The starting design is a helical minibinder of 71 residues, and how it sits on its target, a bacterial acetyltransferase, cannot be modelled with confidence. All structures and binding outcomes here are computed, and none is measured.

Target: MQKQLYVLKNLFRVMTERLRSHYFSIQGVRMSSKCLVGKGVKIERPWNVKLGRRCILQPLVWLNICDDSGRLGIGEYTFIGRMTAIEVVKSVNIGKNCLISPGVYITDHNHSTGTGEPIFRQPCKSAPVEIGDDVWIGANSVILPGVTIGNGAVVAAGAVVNKDVPSLAIVGGVPASIIRYRK

Starting binder: SLEEDGVDPKEVKELMEFLKKNMPERYEKMKETMEIMKELDDPPGYKTLIDMLKVIKEVYEADKKEKEKEQ

Here is the predicted structure of the unmutated complex.
């Protein structure tokens, strides 16, 4: 009895997540087959978002394309954890087979903080974010504008990444620095 | 401890055995990732990884069951 109820609950959840992915596809997301979209996911300007096959967007993920020219691409088999936010003015690309943990913040823009004008009146500066294949980004990390994260890299939980991360590097801290390389 | 952080060691073992059997390439990468998490002493990151693996397993099982019905 309990095992059967557990299985039925999981099948129902997967069904609803499949239906939700169809809903976003109708809104314009360029979505390949068998994507799953969790409850409460928000996608702004969905026609500027591309998802590879079997991507999983967990509940409360926010894909915020902030400008008409912004583009977000997520490769196949990539998992985006609960409550992660990706904000795009220019471009953010995430490769295939990535594990993006819950609560991650990825942005390709910041407001300028120069002197002479209030911050809210200053233009946003943008620089593309490129995340390679087979990357793992730990919970509550921040990926800042202009960062390239190489294939197979690992970002430890809570890191603030403000510089490029070489392929296979393990980084951590605030600001993030290289701890070691994968073998 | 992992149990105090809401991580059940028996469940972790079951998930890793599932990966080894059904997704051997992912298993090897995950085994390495778990060693990295131990090295970093990151209990919240480890719990998050386990929760992500549960979702991956559930999706795999749902897809397998759908494929069996098509036969």
């Amino acid at each position: 009895m309990q095992k059967q109820l557990y299985v039925l609950k999981n099948l129902f959840r997967v069904m609803t997540e499949r239906l939700r992915s169809h809903y976003f596809s109708i809104q314009g997301v360029r979505m390949s087959s068998k994507c799953l979209v969790g409850k409460g996911v928000k996608i702004e300007r969905p026609w500027n978002v591309k998802l590879g096959r079997r991507c999983i967007l967990q509940p409360l993920v926010w894909l915020n394309i902030c400008d008409d020219s912004g583009r977000l691409g997520i490769g196949e088999y990539t998992f985006i954890g609960r409550m992660t936010a990706i904000e795009v003015v220019k471009s953010v690309n995430i490769g295939k087979n990535c594990l993006i943990s819950p609560g991650v913040y990825i942005t390709d823009h910041n407001h300028s903080t120069g002197t002479g004008e209030p911050i809210f009146r200053q233009p946003c500066k943008s620089a593309p974010v490129e995340i390679g294949d087979d990357v793992w980004i730990g919970a509550n990390s921040v990926i800042l504008p202009g960062v390239t994260i190489g294939n197979g890299a690992v970002v430890a939980a809570g890191a603030v990444v403000n510089k490029d991360v070489p392929s296979l590097a393990i980084v951590g801290g605030v600001p993030a620095s290289i701890i070691r390389y994968r073998k | 401890s992992l149990e105090e952080d809401g991580v059940d060691p028996k469940e972790v073992k079951e998930l890793m055995e599932f990966l080894k059997k059904n997704m051997p390439e992912r298993y090897e990468k995950m085994k390495e990732t778990m060693e990295i998490m131990k090295e970093l002493d990151d209990p919240p990151g480890y719990k998050t990884l386990i929760d992500m693996l549960k979702v991956i397993k559930e999706v795999y099982e749902a897809d397998k069951k759908e494929k069996e019905k098509e036969q």

Each round makes substitutions in the incumbent, the best binder so far.

## Round 1

What does T48D do in the binder's third helix, where Thr48 has no reliable contacts to read?

It is predicted to be neutral and is not kept. The binder's placement remains uncertain, so there is no interface to interpret.

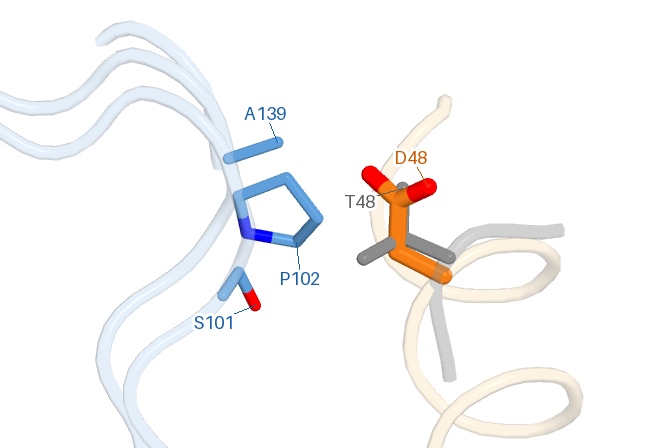
T48D near target Ser101, Pro102 and Ala139, with the old side chain gray, the new one orange and target residues blue. Only one of the repeated predictions is pictured each time, with dashes for its possible hydrogen bonds; the description keeps to bonds found in a majority of the models.

## Round 2

Met37, in the second helix, also has no known partner. How does M37L fare?

Predicted affinity increases, making this the incumbent. The binder now docks convincingly, with Leu37 against target Trp136. Branched and less flexible than methionine, leucine may seat more firmly on the aromatic ring.

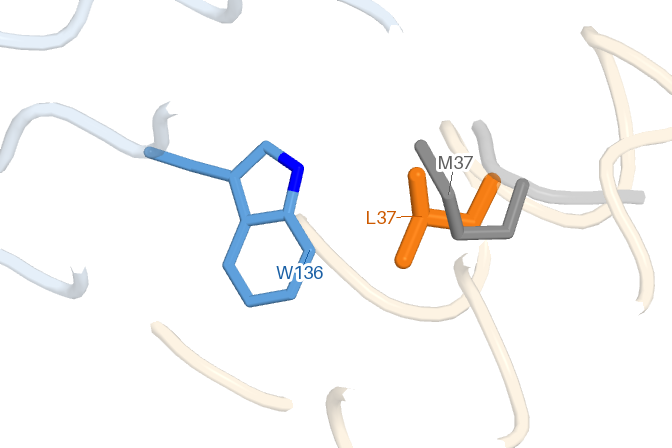
M37L beside target Trp136.

## Round 3

Glu58, in the third helix, hydrogen-bonds to target Tyr6, touches Asn10 and forms a salt bridge with Arg13. What follows from E58D?

Computed binding is essentially unchanged, and Glu58 stays. Aspartate retains the Asn10 and Arg13 contacts but loses Tyr6, while some packing shifts elsewhere. The charge may matter more than that hydrogen bond.

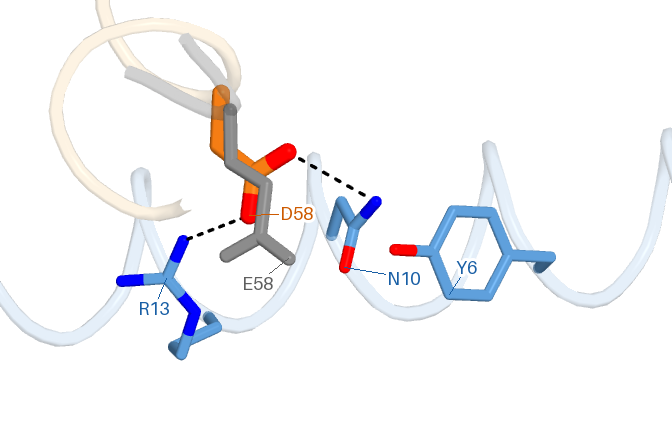
E58D with target Tyr6, Asn10 and Arg13.

## Round 4

Binder Asp5 lies in a loop with no lasting target contact, and Thr48 rests on target Pro102. What about D5F/T48D?

The pair ranks better, and both carry forward. Phe5 finds no steady partner, Asp48 still meets Pro102, and binder Lys65 gains target Val7. Neither substitution can take the credit, since T48D was tested alone only in a binder with no settled placement.

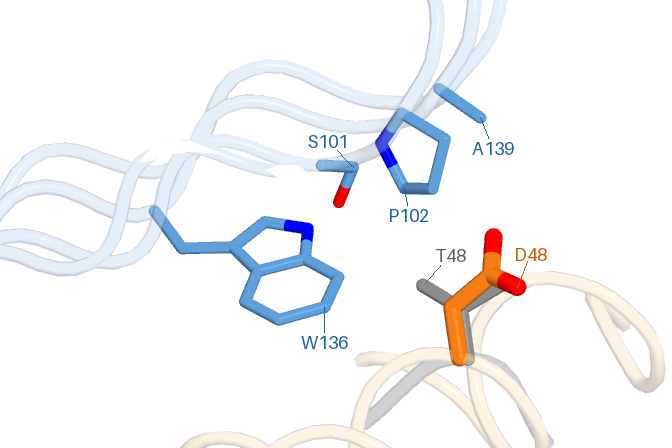
T48D with target Ser101, Pro102, Trp136 and Ala139.

## Round 5

In the second helix, Lys29 touches target Asp134 and Leu37 touches Trp136. How does K29R/L37Y compare?

Computed binding goes down, and the pair is dropped. Arg29 adds a salt bridge to Asp134 and Tyr37 still meets Trp136, but binder Met52 loses target Leu99 and Trp136. Bulky tyrosine may disturb this cluster, though the substitutions are not tested separately.

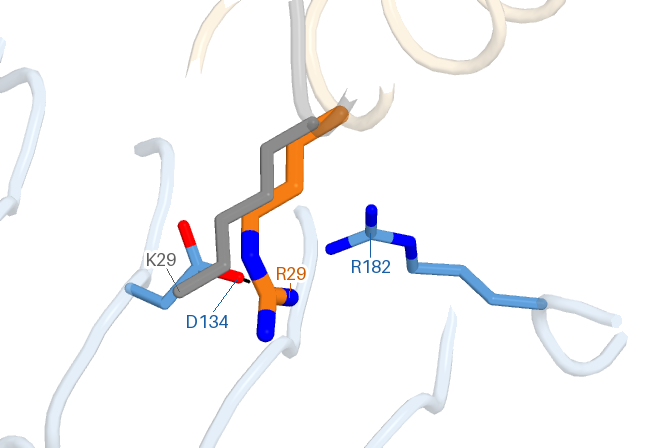
K29R with target Asp134 and Arg182.

## Round 6

Met30, in the second helix, leans on target Leu99. What is the effect of M30I?

It is predicted to be beneficial and joins the incumbent. Yet Ile30 only grazes Leu99, and binder Lys65 loses target Val7, so the contacts do not explain the gain.

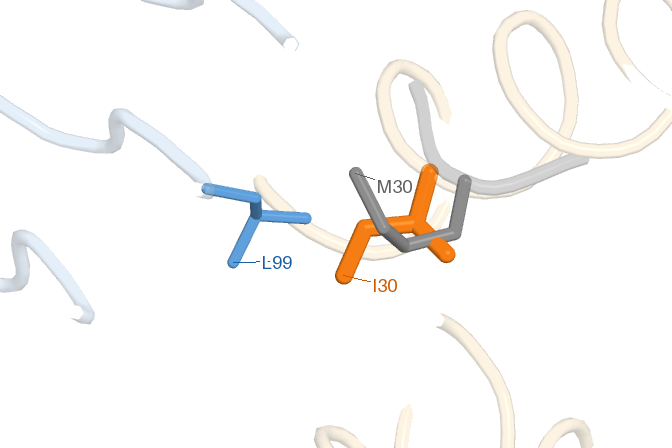
M30I beside target Leu99.

## Round 7

What happens when L37A shortens the binder side chain lying against target Trp136?

Predicted affinity decreases sharply, so Leu37 stays. Alanine still touches the ring, but binder Met52 again loses target Leu99 and Trp136. Leucine seems to have the right size and shape to support this hydrophobic cluster.

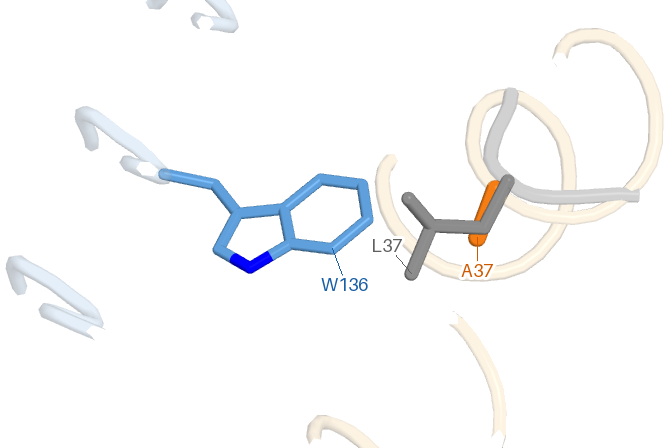
L37A beside target Trp136.

## Round 8

Arg26, in the second helix, hydrogen-bonds to the backbone of target Tyr77, while Leu49, in the third, contacts Trp136. How does R26I/L49A rank?

It ranks far worse and is discarded. Ile26 has no stable contact, Ala49 still reaches Trp136, and binder Met52 loses target Leu99, despite new packing elsewhere. The missing hydrogen bond or the smaller side chain at 49 could be responsible.

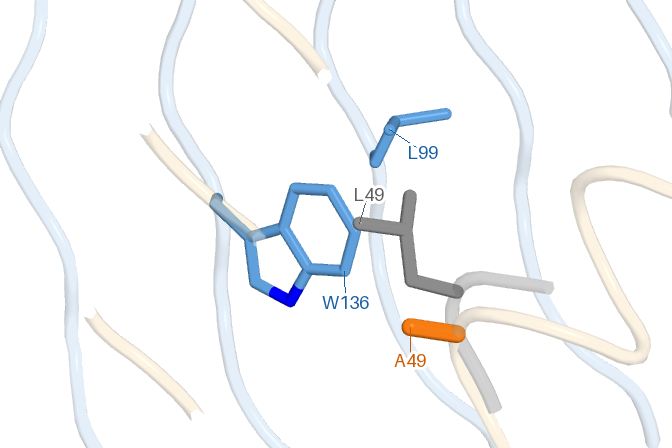
L49A with target Leu99 and Trp136.

## Round 9

Met52, in the third helix, nestles among target Phe79, Leu99, Ser101 and Trp136. What does M52Q do there?

Computed binding falls, and methionine remains. Gln52 keeps Phe79 and hydrogen-bonds to Trp136 and the Ile100 backbone, but binder Leu49 loses Trp136. The polar contacts probably cannot repay the lost packing in this largely hydrophobic site.

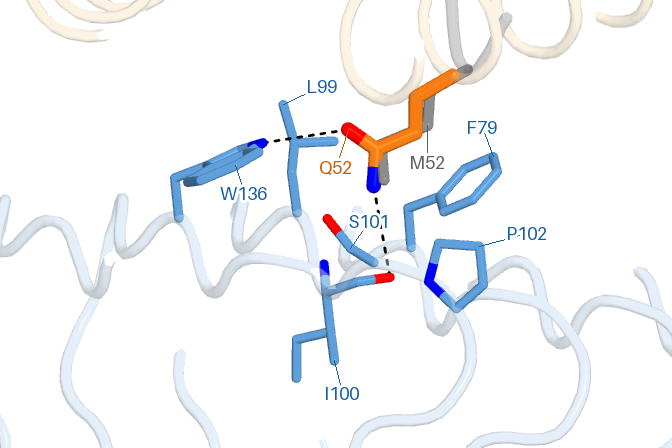
M52Q among target Phe79, Leu99, Ile100, Ser101, Pro102 and Trp136.

## Round 10

R26Y puts an aromatic ring where binder Arg26 bonds to the target's Tyr77 backbone. What is the result?

The substitution is predicted to be strongly deleterious and is rejected. Tyr26 makes no lasting contact, which suggests its hydroxyl cannot stand in for arginine's flexible, hydrogen-donating side chain.

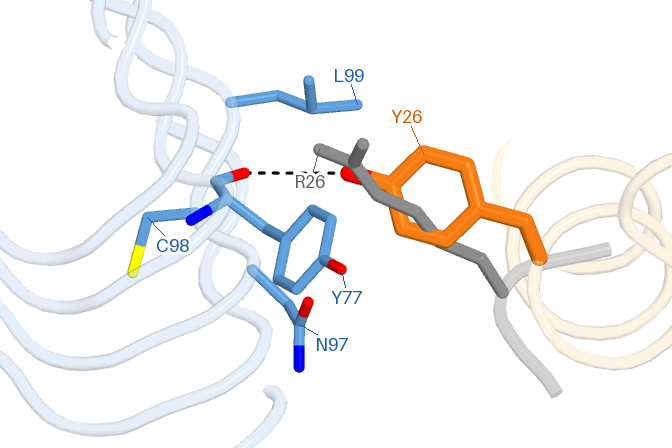
R26Y with target Tyr77, Asn97, Cys98 and Leu99.

## Round 11

And R26I alone, replacing that same partner of target Tyr77?

Predicted affinity drops steeply, leaving Arg26 in place. Isoleucine's side chain cannot hydrogen-bond and finds no other hold. This substitution could by itself account for round 8, and the backbone bond looks like an anchor.

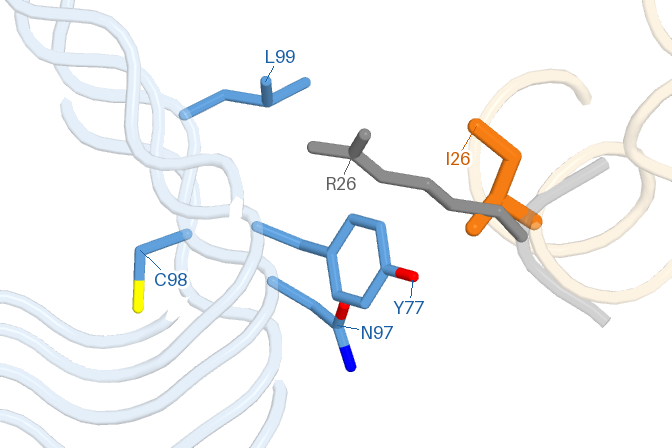
R26I with target Tyr77, Asn97, Cys98 and Leu99.

## Round 12

Binder Ile30 brushes target Leu99, and Leu49 sits on Trp136. Where does I30F/L49A land?

It ranks much worse, and neither is retained. Phe30 presses against Leu99, and Ala49 still touches Trp136. Crowding at 30 or a cavity at 49 is plausible, but the two cannot be told apart.

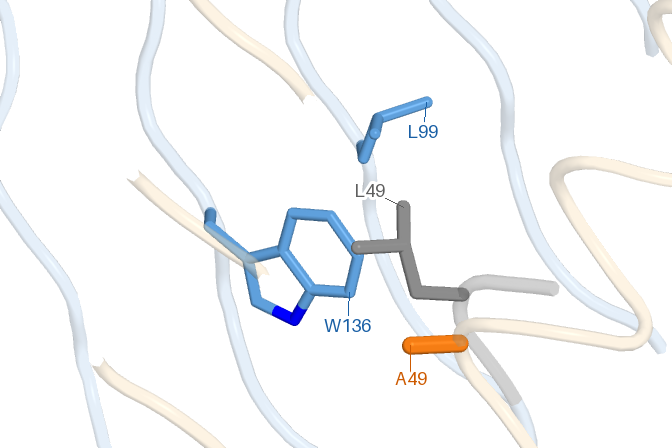
L49A with target Leu99 and Trp136.

## Round 13

Thr33, in the second helix, also borders target Trp136. What comes of T33L?

Computed binding goes up, giving a new incumbent. Leu33 has the same partner, but likely offers the ring more nonpolar surface, along with a stronger preference for helix.

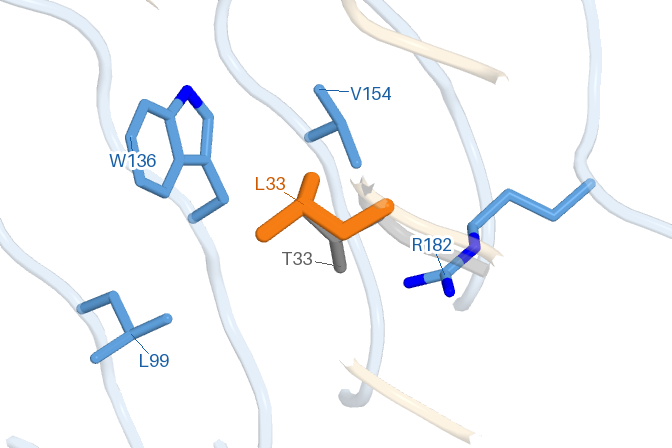
T33L with target Leu99, Trp136, Val154 and Arg182.

## Round 14

Glu32, in the second helix, forms a salt bridge with target Arg182. How does E32D compare?

Predicted affinity holds about level, so the incumbent stands. The shorter Asp32 scarcely reaches Arg182, suggesting that this bridge contributes little.

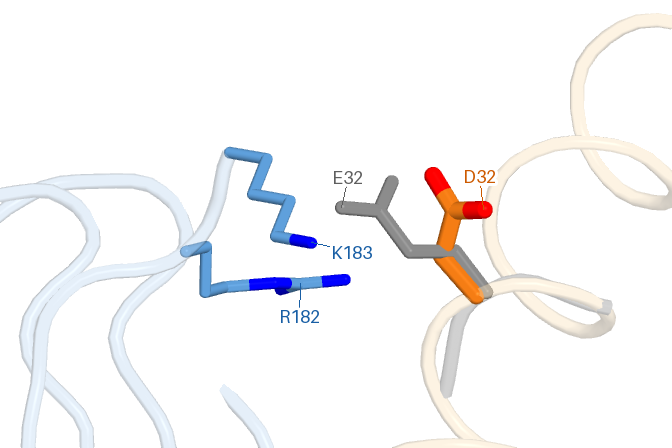
E32D with target Arg182 and Lys183.

## Round 15

Binder Asp48 meets target Pro102, and Met52 lies among Phe79, Leu99, Ser101 and Trp136. What does D48S/M52K bring?

Computed binding goes down heavily, and both are set aside. Ser48 only skims the target, while Lys52 keeps methionine's partners and hydrogen-bonds to Ser101. A charge in hydrophobic surroundings is probably costly, consistent with M52Q, although D48S may contribute.

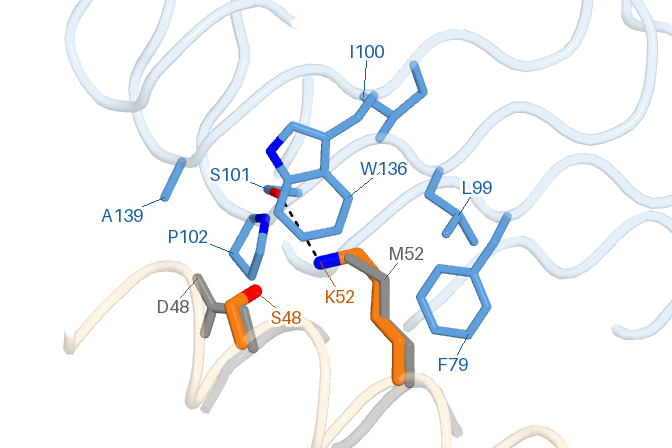
D48S/M52K with target Phe79, Leu99, Ile100, Ser101, Pro102, Trp136 and Ala139.

## Round 16

Asp63, in the third helix, makes salt bridges with target Arg18 and Arg54. What is expected of D63V?

It is predicted to be deleterious, and Asp63 stays. Valine makes only glancing contact with Arg18, presumably leaving these positive charges without a counterpart.

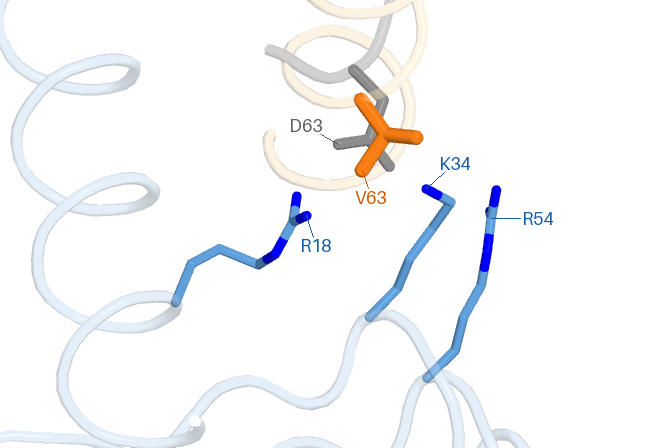
D63V with target Arg18, Lys34 and Arg54.

## Round 17

How does D48L change matters where binder Asp48 rests against target Pro102?

The design ranks worse, so aspartate is kept. Leu48 also touches Pro102, and the contacts offer no clear reason for the loss.

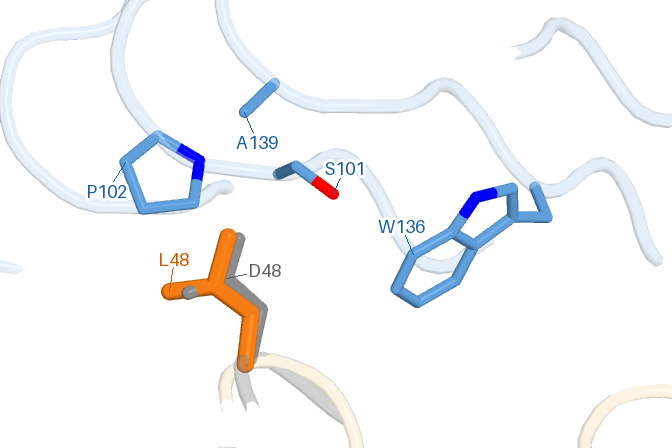
D48L with target Ser101, Pro102, Trp136 and Ala139.

## What the target wants

The best design is the incumbent from round 13, carrying D5F/M30I/T33L/M37L/T48D. It ranks far better than the start and has a confidently modelled interface.

Final binder: SLEEFGVDPKEVKELMEFLKKNMPERYEKIKELMEILKELDDPPGYKDLIDMLKVIKEVYEADKKEKEKEQ

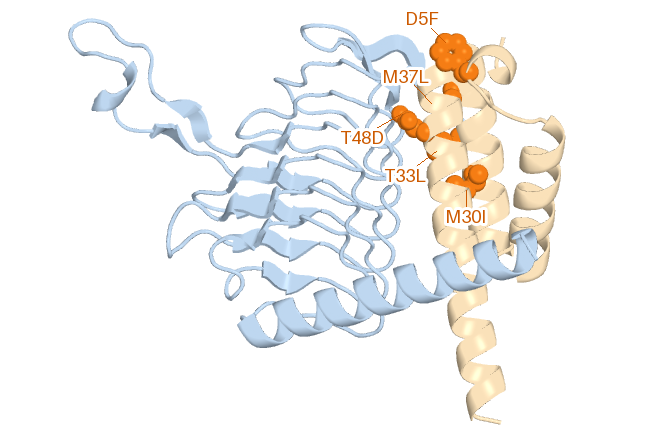
The final complex, with the target pale blue, the binder pale orange and side chains that differ from the start as orange spheres.

The predictions favor a hydrophobic cluster around target Trp136, built from binder Leu33, Leu37, Leu49 and Met52, with Met52 also reaching Phe79 and Leu99. Medium-sized nonpolar side chains suit it best, though Leu49 is never varied alone. Isoleucine is preferred to methionine at nearby position 30.

Around this cluster, they favor arginine at binder position 26 for the target's Tyr77 backbone, an acid at 63 for Arg18 and Arg54, and aspartate over leucine at 48. The acids at 32 and 58 tolerate shortening.

The predictions argue against replacing Arg26, shrinking Leu37, making position 52 polar or removing the charge at 63. Tyrosine at 37, phenylalanine at 30, alanine at 49 and lysine at 52 are also suspect, but are seen only in pairs. An added hydrogen bond or salt bridge does not guarantee higher predicted affinity, especially when packing around Trp136 suffers.